# Changes to a nanobody directed at flagellar protein FliT

The target was the flagellar protein FliT from Oxalobacteraceae.

Target sequence: MITINQSPASPEQFTSASKPEMLIAAVLHLMSHYSSRSAFSKDRHACVKLAAVIERHLSILSELNELGPILRETCAQLSEQWQLVIEHTLQEQRKERLAKRWRQFTQFT

Starting nanobody, numbered sequentially like the target: QVQLVETGGGLVQPGGSLRLSCTASGFIDDIYITTWYRQAPGKQRELVAVIDSEGGFTNYTDSVRGRFTISRDNTKNMVYLQMNSLKPEDTAVYYCNVDLTGSWGQGTQVTVSS

A model of the two together, with the target as the first chain:
């Protein structure tokens, strides 16, 4: 069971700006990793998984009060764009599966 | 769904060392980012360190840089936080989190006291 009583009760300005920047930096590195994998790999299943993680992180960051409004809006827009990346990659994966089934079927005739 | 267990906390004197472990179970598939947070009494939870799944990206908050090291053991599916040169201000409950989920473990208490 993963349950804790976690409440962001106080709007304290205790934390430095570098904390949200660390999370943004991590997401930027994941986007770079996605670009390399999609450019040089044929493993669309792994690409879909990585795109989904990138999108989820952007969605969470878009609601993070420690980010300023510019970065929150940017993360929200990128989250929507990465949703399209996920949809496109899934469509390409489906097309490849159908083409492979069709080739196998015609070779048995 | 991921279940998180933090271990390795304890009582240590200033200048001492501890190694914290984060074990993720029930979710064996792709975990891309692991973060360590800490929460001292009466304070907000703060980000301490981050590592990606390949171990190639790491980063730290300024107050622990050079003293703490985050690392990953891919063979054991574990993430560690090596804490050296511990100070009283490092006293806190330490939590790990994976892929920025809303789920948290119970944490592990670290107390630095002379």
């Amino acid at each position: 069971m993963i349950t804790i009583n976690q409440s962001p009760a106080s709007p304290e300005q205790f934390t430095s700006a570098s904390k949200p920047e660390m999370l943004i930096a991590a997401v930027l590195h994941l986007m770079s990793h996605y670009s390399s994998r999609s450019a040089f790999s044929k493993d669309r299943h792994a690409c879909v998984k990585l795109a989904a993680v990138i999108e989820r992180h952007l969605s969470i960051l878009s609601e993070l009060n420690e980010l300023g409004p510019i970065l929150r809006e940017t993360c929200a827009q990128l989250s929507e764009q990465w949703q399209l990346v996920i949809e496109h990659t899934l469509q390409e994966q489906r097309k490849e599966r159908l083409a492979k089934r069709w080739r196998q079927f015609t070779q048995f005739t | 769904q991921v279940q998180l267990v933090e271990t390795g906390g304890g009582l240590v004197q200033p200048g001492g060392s501890l190694r914290l472990s984060c074990t993720a179970s029930g979710f064996i598939d792709d975990i891309y980012i692991t973060t360590w947070y800490r929460q001292a009494p009466g304070k907000q939870r703060e980000l301490v360190a981050v590592i990606d799944s390949e171990g190639g990206f790491t980063n730290y908050t300024d107050s622990v840089r050079g003293r703490f090291t985050i690392s990953r053991d891919n063979t054991k599916n574990m993430v560690y936080l090596q804490m050296n040169s511990l100070k009283p201000e490092d006293t806190a409950v330490y939590y790990c989190n994976v892929d920025l989920t809303g789920s948290w473990g119970q944490g592990t208490q670290v107390t630095v006291s002379s």

Every statement about binding came from a computed assessment of a predicted interface, so neither structures nor outcomes were measured.

## Trial 1: D29->W, D99->Y and S103->M

Combining D29->W in CDR1 with D99->Y and S103->M in CDR3 sharply decreased predicted affinity. Originally, binder D29 formed a salt bridge with target K49, binder D99 lay against target V53 and H57, and binder S103 had no stable contact. The variant could not be placed reliably on FliT, and no single change could be blamed. The starting design remained the parent sequence.

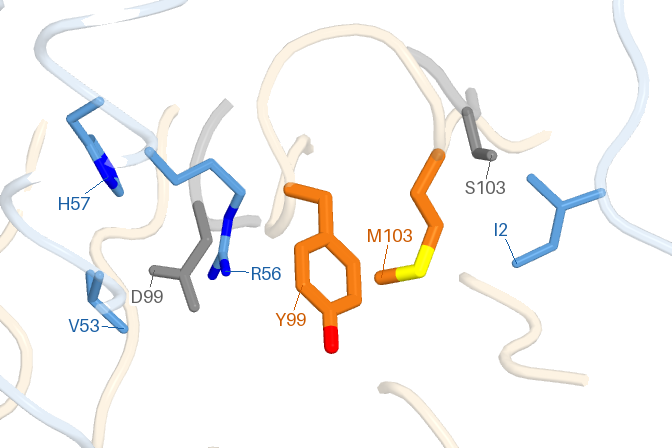
D99->Y and S103->M overlaid on the earlier pose, with old side chains in gray, new ones in orange, and target I2, V53, R56 and H57 in blue. Throughout, dashed lines are the polar contacts of just the one model drawn; the text follows the consensus of the predictions, so the two can differ.

## Trial 2: D52->L

The CDR2 change D52->L gave a better predicted binder and was carried forward. The aspartate had no lasting partner, whereas leucine rested on A26, H29 and L30 of a target helix. The nanobody shifted, and its I33 lost contact with target A26. The gain probably came from covering a largely nonpolar patch that a charged side chain suited poorly.

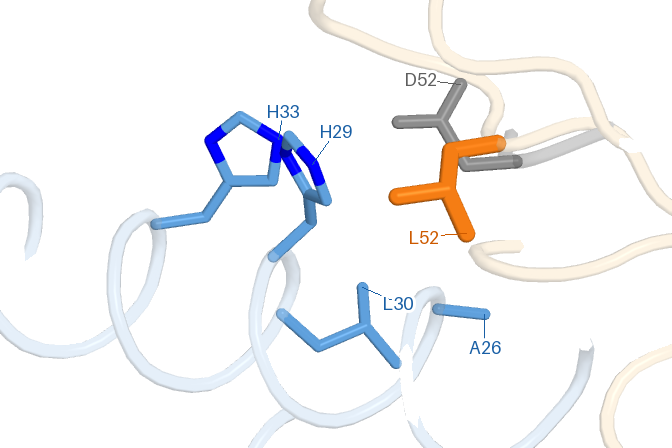
D52->L with target A26, H29, L30 and H33.

## Trial 3: Y32->G

Predicted affinity decreased with Y32->G in CDR1, and the change was dropped. The tyrosine had hydrogen-bonded to target R37 and the backbone of target A46 while lying against target K49, L50 and V53. Glycine only grazed that valine. In the altered pose binder I33 regained target A26, apparently too little to replace the aromatic ring and its hydroxyl.

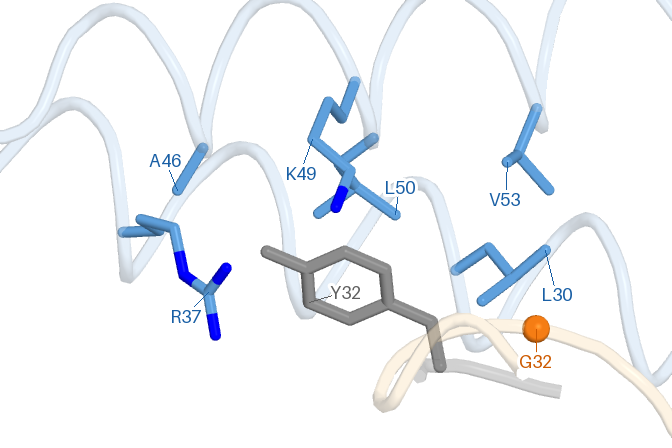
Y32->G with target R37, A46, K49, L50 and V53.

## Trial 4: F27->D, D30->F and D99->I

Together, F27->D and D30->F in CDR1 and D99->I in CDR3 made a poorer predicted binder, which was set aside. Binder position 27 had no consistent contact in either form. Binder F30 still touched target K49 but could not form the salt bridge that aspartate had. Binder I99 gave up contact with target V53 and a backbone hydrogen bond to target R56, and merely brushed target I60. The pose also moved, separating binder Y32 from target K49, so several losses could have contributed.

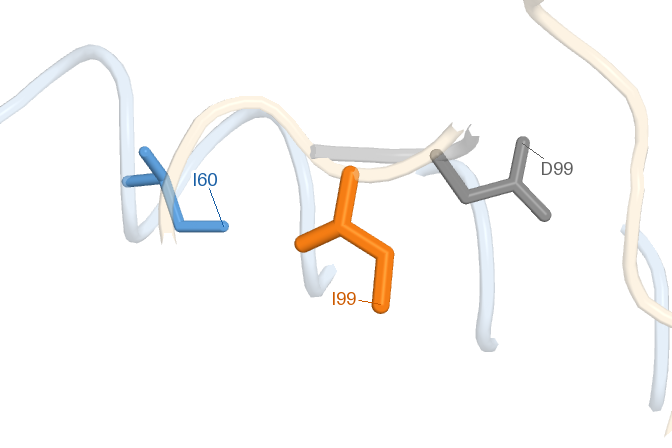
D99->I near target I60, with the old binder overlaid on the new pose.

## Trial 5: G102->D

G102->D in CDR3 left predicted affinity about the same, and the parent sequence was retained. The aspartate reached A9 in a target loop, where glycine had made no regular contact. A carboxylate beside a methyl group presumably offered little benefit.

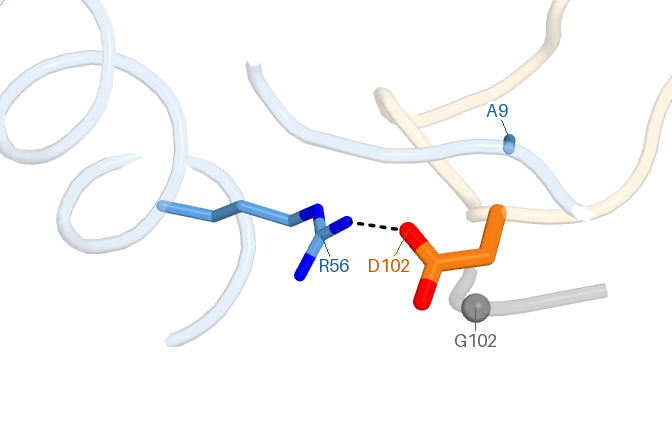
G102->D with target A9 and R56.

## Trial 6: D30->Y, V50->L and G55->W

With D30->Y in CDR1 and V50->L and G55->W in CDR2, predicted affinity increased, and all three entered the parent sequence. Binder Y30 replaced the salt bridge to target K49 with a backbone hydrogen bond, while binder D29 took up the charge pairing. Binder L50 kept the valine's contact with target M22 and added target A26. Where glycine had scarcely reached target H33, binder W55 lay against it and formed a hydrogen bond.

Elsewhere, binder W104 gained target F14 and binder F57 lost target A26. The larger side chains may have filled the interface better, but this trial did not separate their effects.

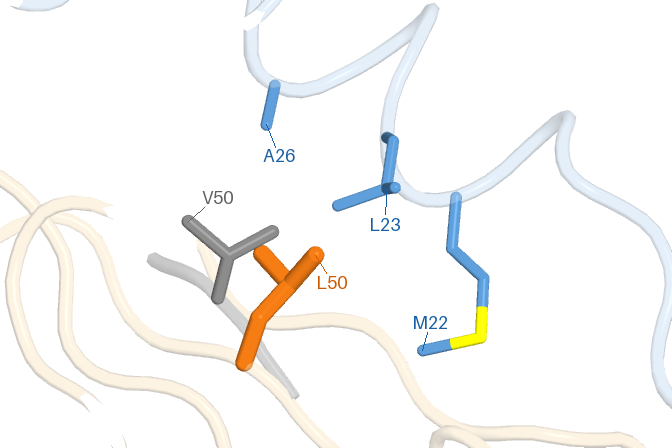
V50->L with target M22, L23 and A26.

## Trial 7: N97->E

N97->E in CDR3 decreased predicted affinity and was not kept. The asparagine had lightly touched target F14, while glutamate found no stable partner. As the nanobody moved, its L47 gained target K19, but its L100 lost target F14 and its W104 lost both packing and a hydrogen bond with target Q13. The longer, charged side chain may therefore have acted mainly by disturbing its neighbours.

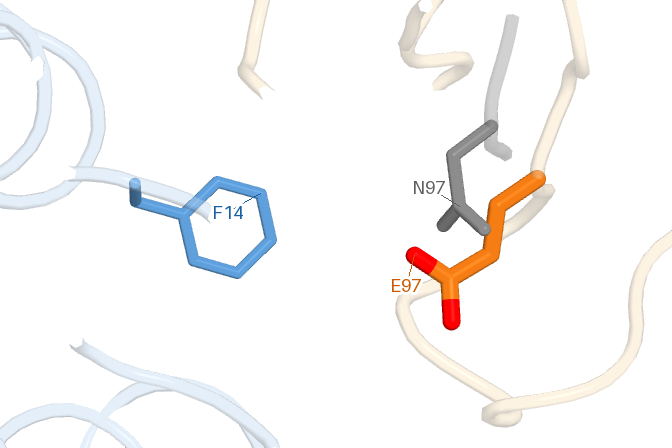
N97->E beside target F14.

## Trial 8: E54->R, F57->G and G102->N

The variant carrying E54->R and F57->G in CDR2 and G102->N in CDR3 was a poorer predicted binder and was discarded. Binder R54 still lay on target H33, but lost the glutamate's hydrogen bond to it and the salt bridge to target R37. Removing the ring of binder F57 ended its contacts with target A25 and H29. Binder N102 settled on target P8, which glycine had only skimmed.

A new salt bridge between binder D62 and target K19 did not rescue the combination. Charge reversal and lost packing were both plausible causes.

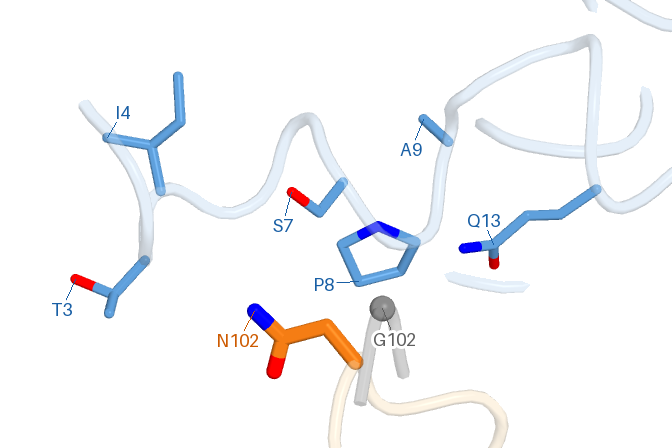
G102->N with target S7, P8, A9 and Q13.

## Trial 9: D29->I

The single CDR1 change D29->I caused a large decrease in predicted affinity, so the aspartate stayed. It had formed a hydrogen bond with target H45 and a salt bridge with target K49. Isoleucine could supply neither, and no dependable binding arrangement emerged. This suggested that binder D29 was a polar anchor, consistent with the similar result when it was replaced in trial 1.

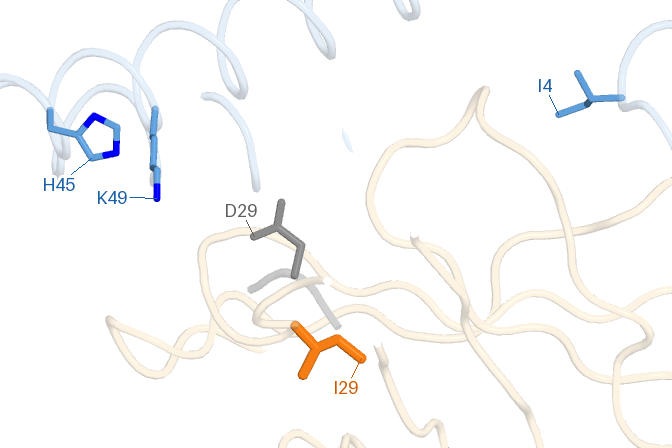
D29->I with target I4, H45 and K49.

## Trial 10: D99->Q, L100->Y and S103->H

Three CDR3 changes, D99->Q, L100->Y and S103->H, decreased predicted affinity and were not adopted. Binder Q99 kept target V53 but lost a salt bridge to target K49 and the backbone hydrogen bond to target R56. Binder L100 had nestled among target F14, L23, H57 and I60, whereas tyrosine lay against target R56 in a shifted pose. Binder position 103 remained unengaged. The leucine's site may have been a poor fit for a bulkier, more polar ring, although that change was not tested alone.

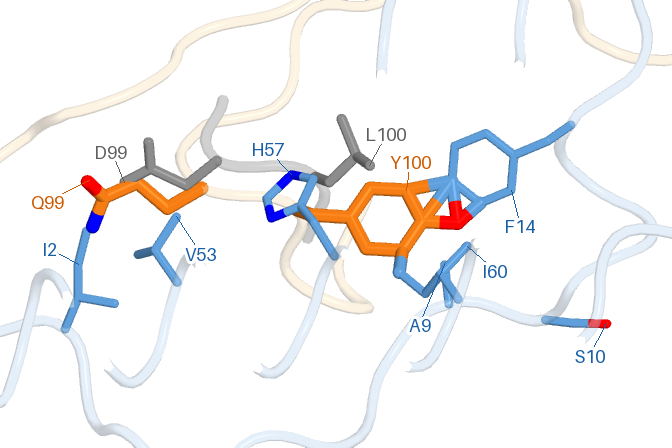
L100->Y and D99->Q with target F14, V53, H57 and I60.

## Trial 11: D99->N

D99->N in CDR3 produced a better predicted binder, which became the parent sequence. Asparagine preserved the contact with target V53 and the backbone hydrogen bond to target R56, but not the salt bridge to target K49. Binder W55 gained target L30, while binder I33 and L100 lost target H57 and L23, respectively. These contacts did not clearly explain the gain. Possibly a neutral side chain of the same size was easier to bury beside a valine.

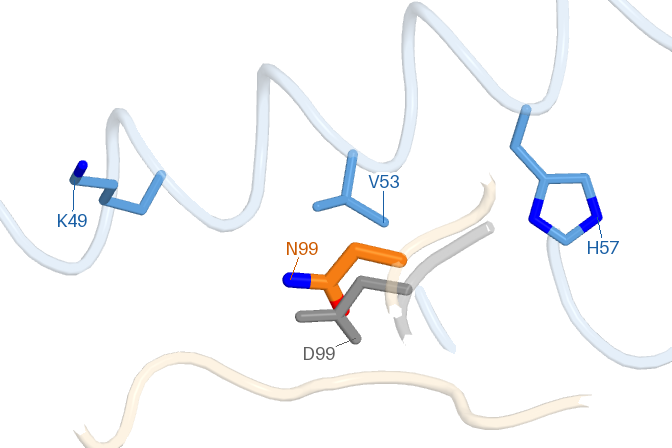
D99->N with target K49, V53 and H57.

## Trial 12: L50->V

Predicted affinity was essentially unchanged by the CDR2 reversion L50->V, and leucine was retained. The shorter valine held on to target M22 but no longer reached target A26, suggesting that this extra contact mattered little.

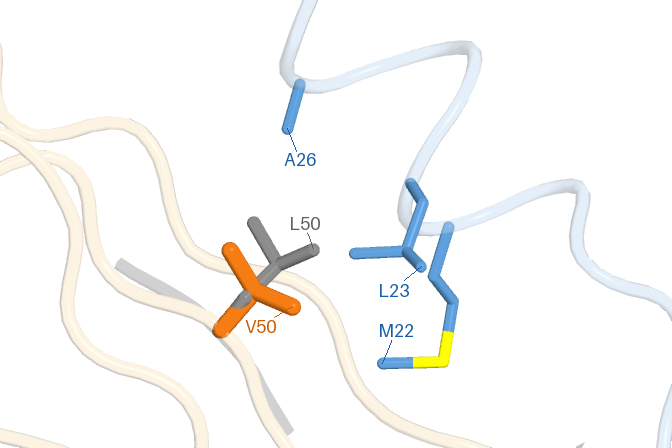
L50->V with target M22, L23 and A26.

## Trial 13: W55->G

Another CDR2 reversion, W55->G, also made little difference to predicted affinity, and the parent sequence kept tryptophan. Glycine lost the packing against target L30 and H33 and the hydrogen bond to the latter, while binder F57 gained target A25. Despite its visible contacts, the large ring appeared dispensable in this background.

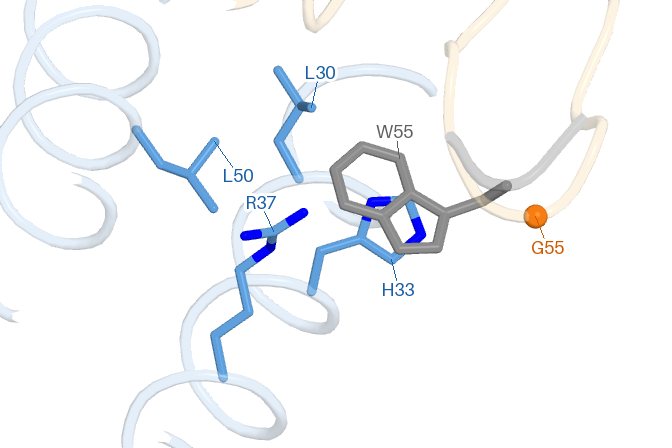
W55->G with target L30, H33, R37 and L50.

## Trial 14: Y32->D

Y32->D in CDR1 yielded a poorer predicted binder and was rejected. Aspartate formed a salt bridge with target R37 and still touched target L50. However, it lost the tyrosine's contacts with target K49 and V53 and its hydrogen bond to the backbone of target A46. A favorable charge pair seemed unable to replace the ring's reach and nonpolar surface.

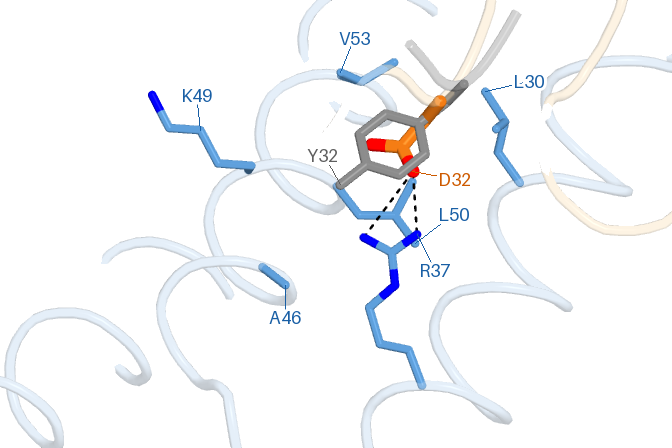
Y32->D with target R37, A46, K49, L50 and V53.

## Trial 15: Y30->N, F57->R and N99->G

When Y30->N, F57->R and N99->G were introduced, one in each CDR, predicted affinity decreased, and none was kept. Binder N30 retained target K49 but lost target A46, and binder R57 lay against target H29 as phenylalanine had. Binder G99 lost target V53 and R56, keeping only a faint contact with target H57. The nanobody also shifted, costing its Y32 the hydrogen bond to target A46, so the penalty may have been spread across the interface.

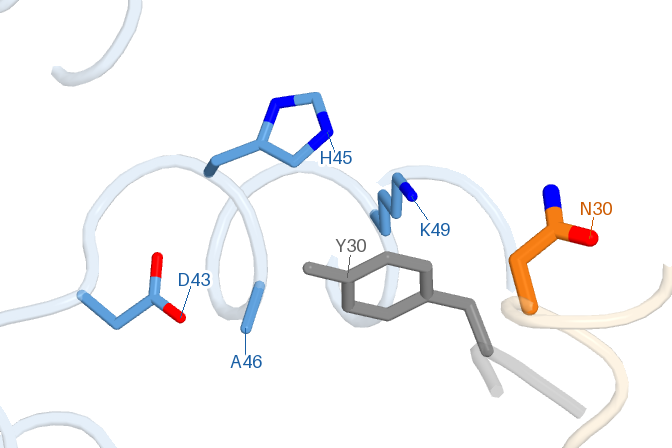
Y30->N with target D43, H45, A46 and K49.

## Trial 16: Y32->R

With Y32->R in CDR1, the nanobody was a far poorer predicted binder, and tyrosine again stayed. Of the tyrosine's contacts, arginine kept only target V53, and it brought a positive charge close to target R37. Binder N99 also lost target V53. Repulsion added to lost packing plausibly explained why this decrease was larger than those with glycine or aspartate.

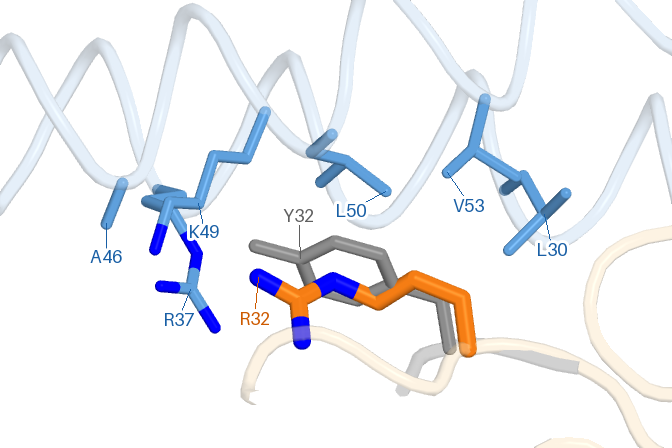
Y32->R with target R37, A46, K49, L50 and V53.

## Trial 17: L50->Y, F57->Y and N59->V

The CDR2 changes L50->Y, F57->Y and N59->V greatly decreased predicted affinity and were abandoned. In the parent sequence, binder L50 touched target M22 and A26, binder F57 touched target H29, and binder N59 touched target M22. The variant had no trustworthy pose from which to read new contacts. Crowding by tyrosine at binder position 50 was one possible, unconfirmed cause.

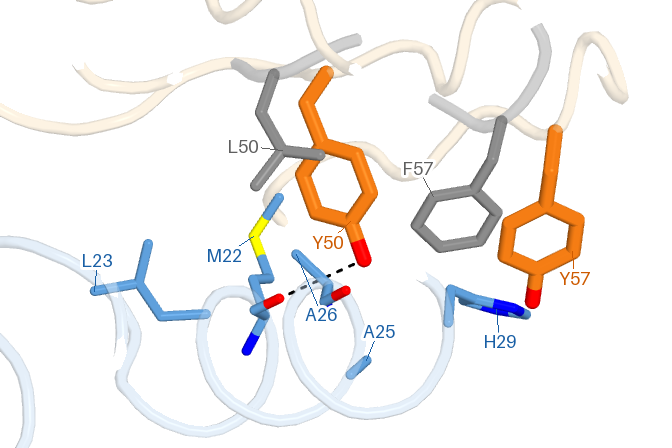
L50->Y and F57->Y with target M22, L23, A25, A26 and H29.

## Trial 18: L50->I, F57->Y and N97->D

L50->I and F57->Y in CDR2, joined by N97->D in CDR3, gave a poorer predicted binder, leaving the parent sequence in place. Binder I50 added target L23 and binder Y57 added target A26. However, binder D97 lost the asparagine's slight contact with target F14, and binder W104 left that residue as the pose moved. The resemblance to trial 7 suggested that an acid at binder position 97 was unfavorable, though the other changes could have contributed.

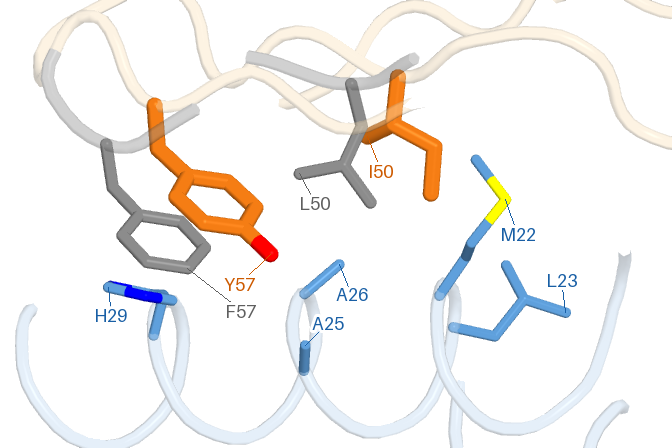
L50->I and F57->Y with target M22, L23, A25, A26 and H29.

## Trial 19: Y30->D, L50->V and F57->T

Y30->D in CDR1, with L50->V and F57->T in CDR2, increased predicted affinity, and all three were carried forward. Binder D30 lost target A46 and only grazed target K49, binder V50 made looser contact with target M22 and A26, and binder T57 preserved the contact with target H29. These lighter contacts did not account for the improvement. L50->V alone had been neutral, which pointed toward the other two changes or the combination.

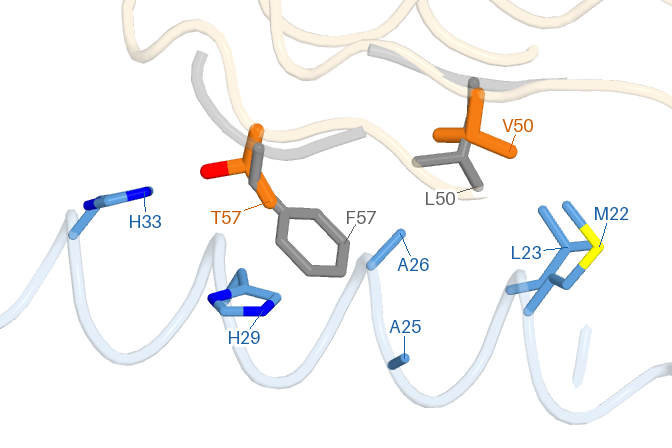
L50->V and F57->T with target M22, A26, H29 and H33.

## The resulting design

Trial 19 gave the best design overall: QVQLVETGGGLVQPGGSLRLSCTASGFIDDIYITTWYRQAPGKQRELVAVILSEWGTTNYTDSVRGRFTISRDNTKNMVYLQMNSLKPEDTAVYYCNVNLTGSWGQGTQVTVSS

It was a far better predicted binder than the starting nanobody, with a moderately confident modelled interface. It carried D52->L, G55->W, F57->T and D99->N, since binder positions 30 and 50 had returned to their original residues.

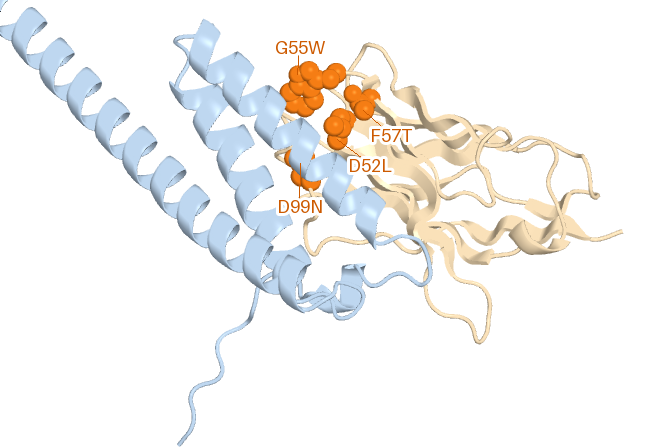
The whole final complex, with the target in pale blue, the binder in pale orange and side chains that differ from the start as orange spheres.

## What the predictions favored against FliT

The clearest preferences came from single changes. The predictions favored aspartate at binder position 29, paired with target K49, and tyrosine at binder position 32, lying across target K49, L50 and V53. They also preferred nonpolar leucine at binder position 52, against target H29 and L30, and neutral asparagine at binder position 99, beside target V53 and R56.

Less direct evidence supported an acidic binder E54 opposite target R37, and binder L100 and W104 around target F14. Binder framework residues 44 to 47 also met the target between Q13 and L23, but were never varied. Binder position 50 accepted valine or leucine, position 55 accepted glycine or tryptophan, and position 57 did not require a ring.

The predictions argued against removing the charge of binder D29 or the ring of binder Y32, placing a positive charge near target R37, or putting an acid at binder position 97. Additional contacts were not enough in themselves, and were best sought with these anchors left intact.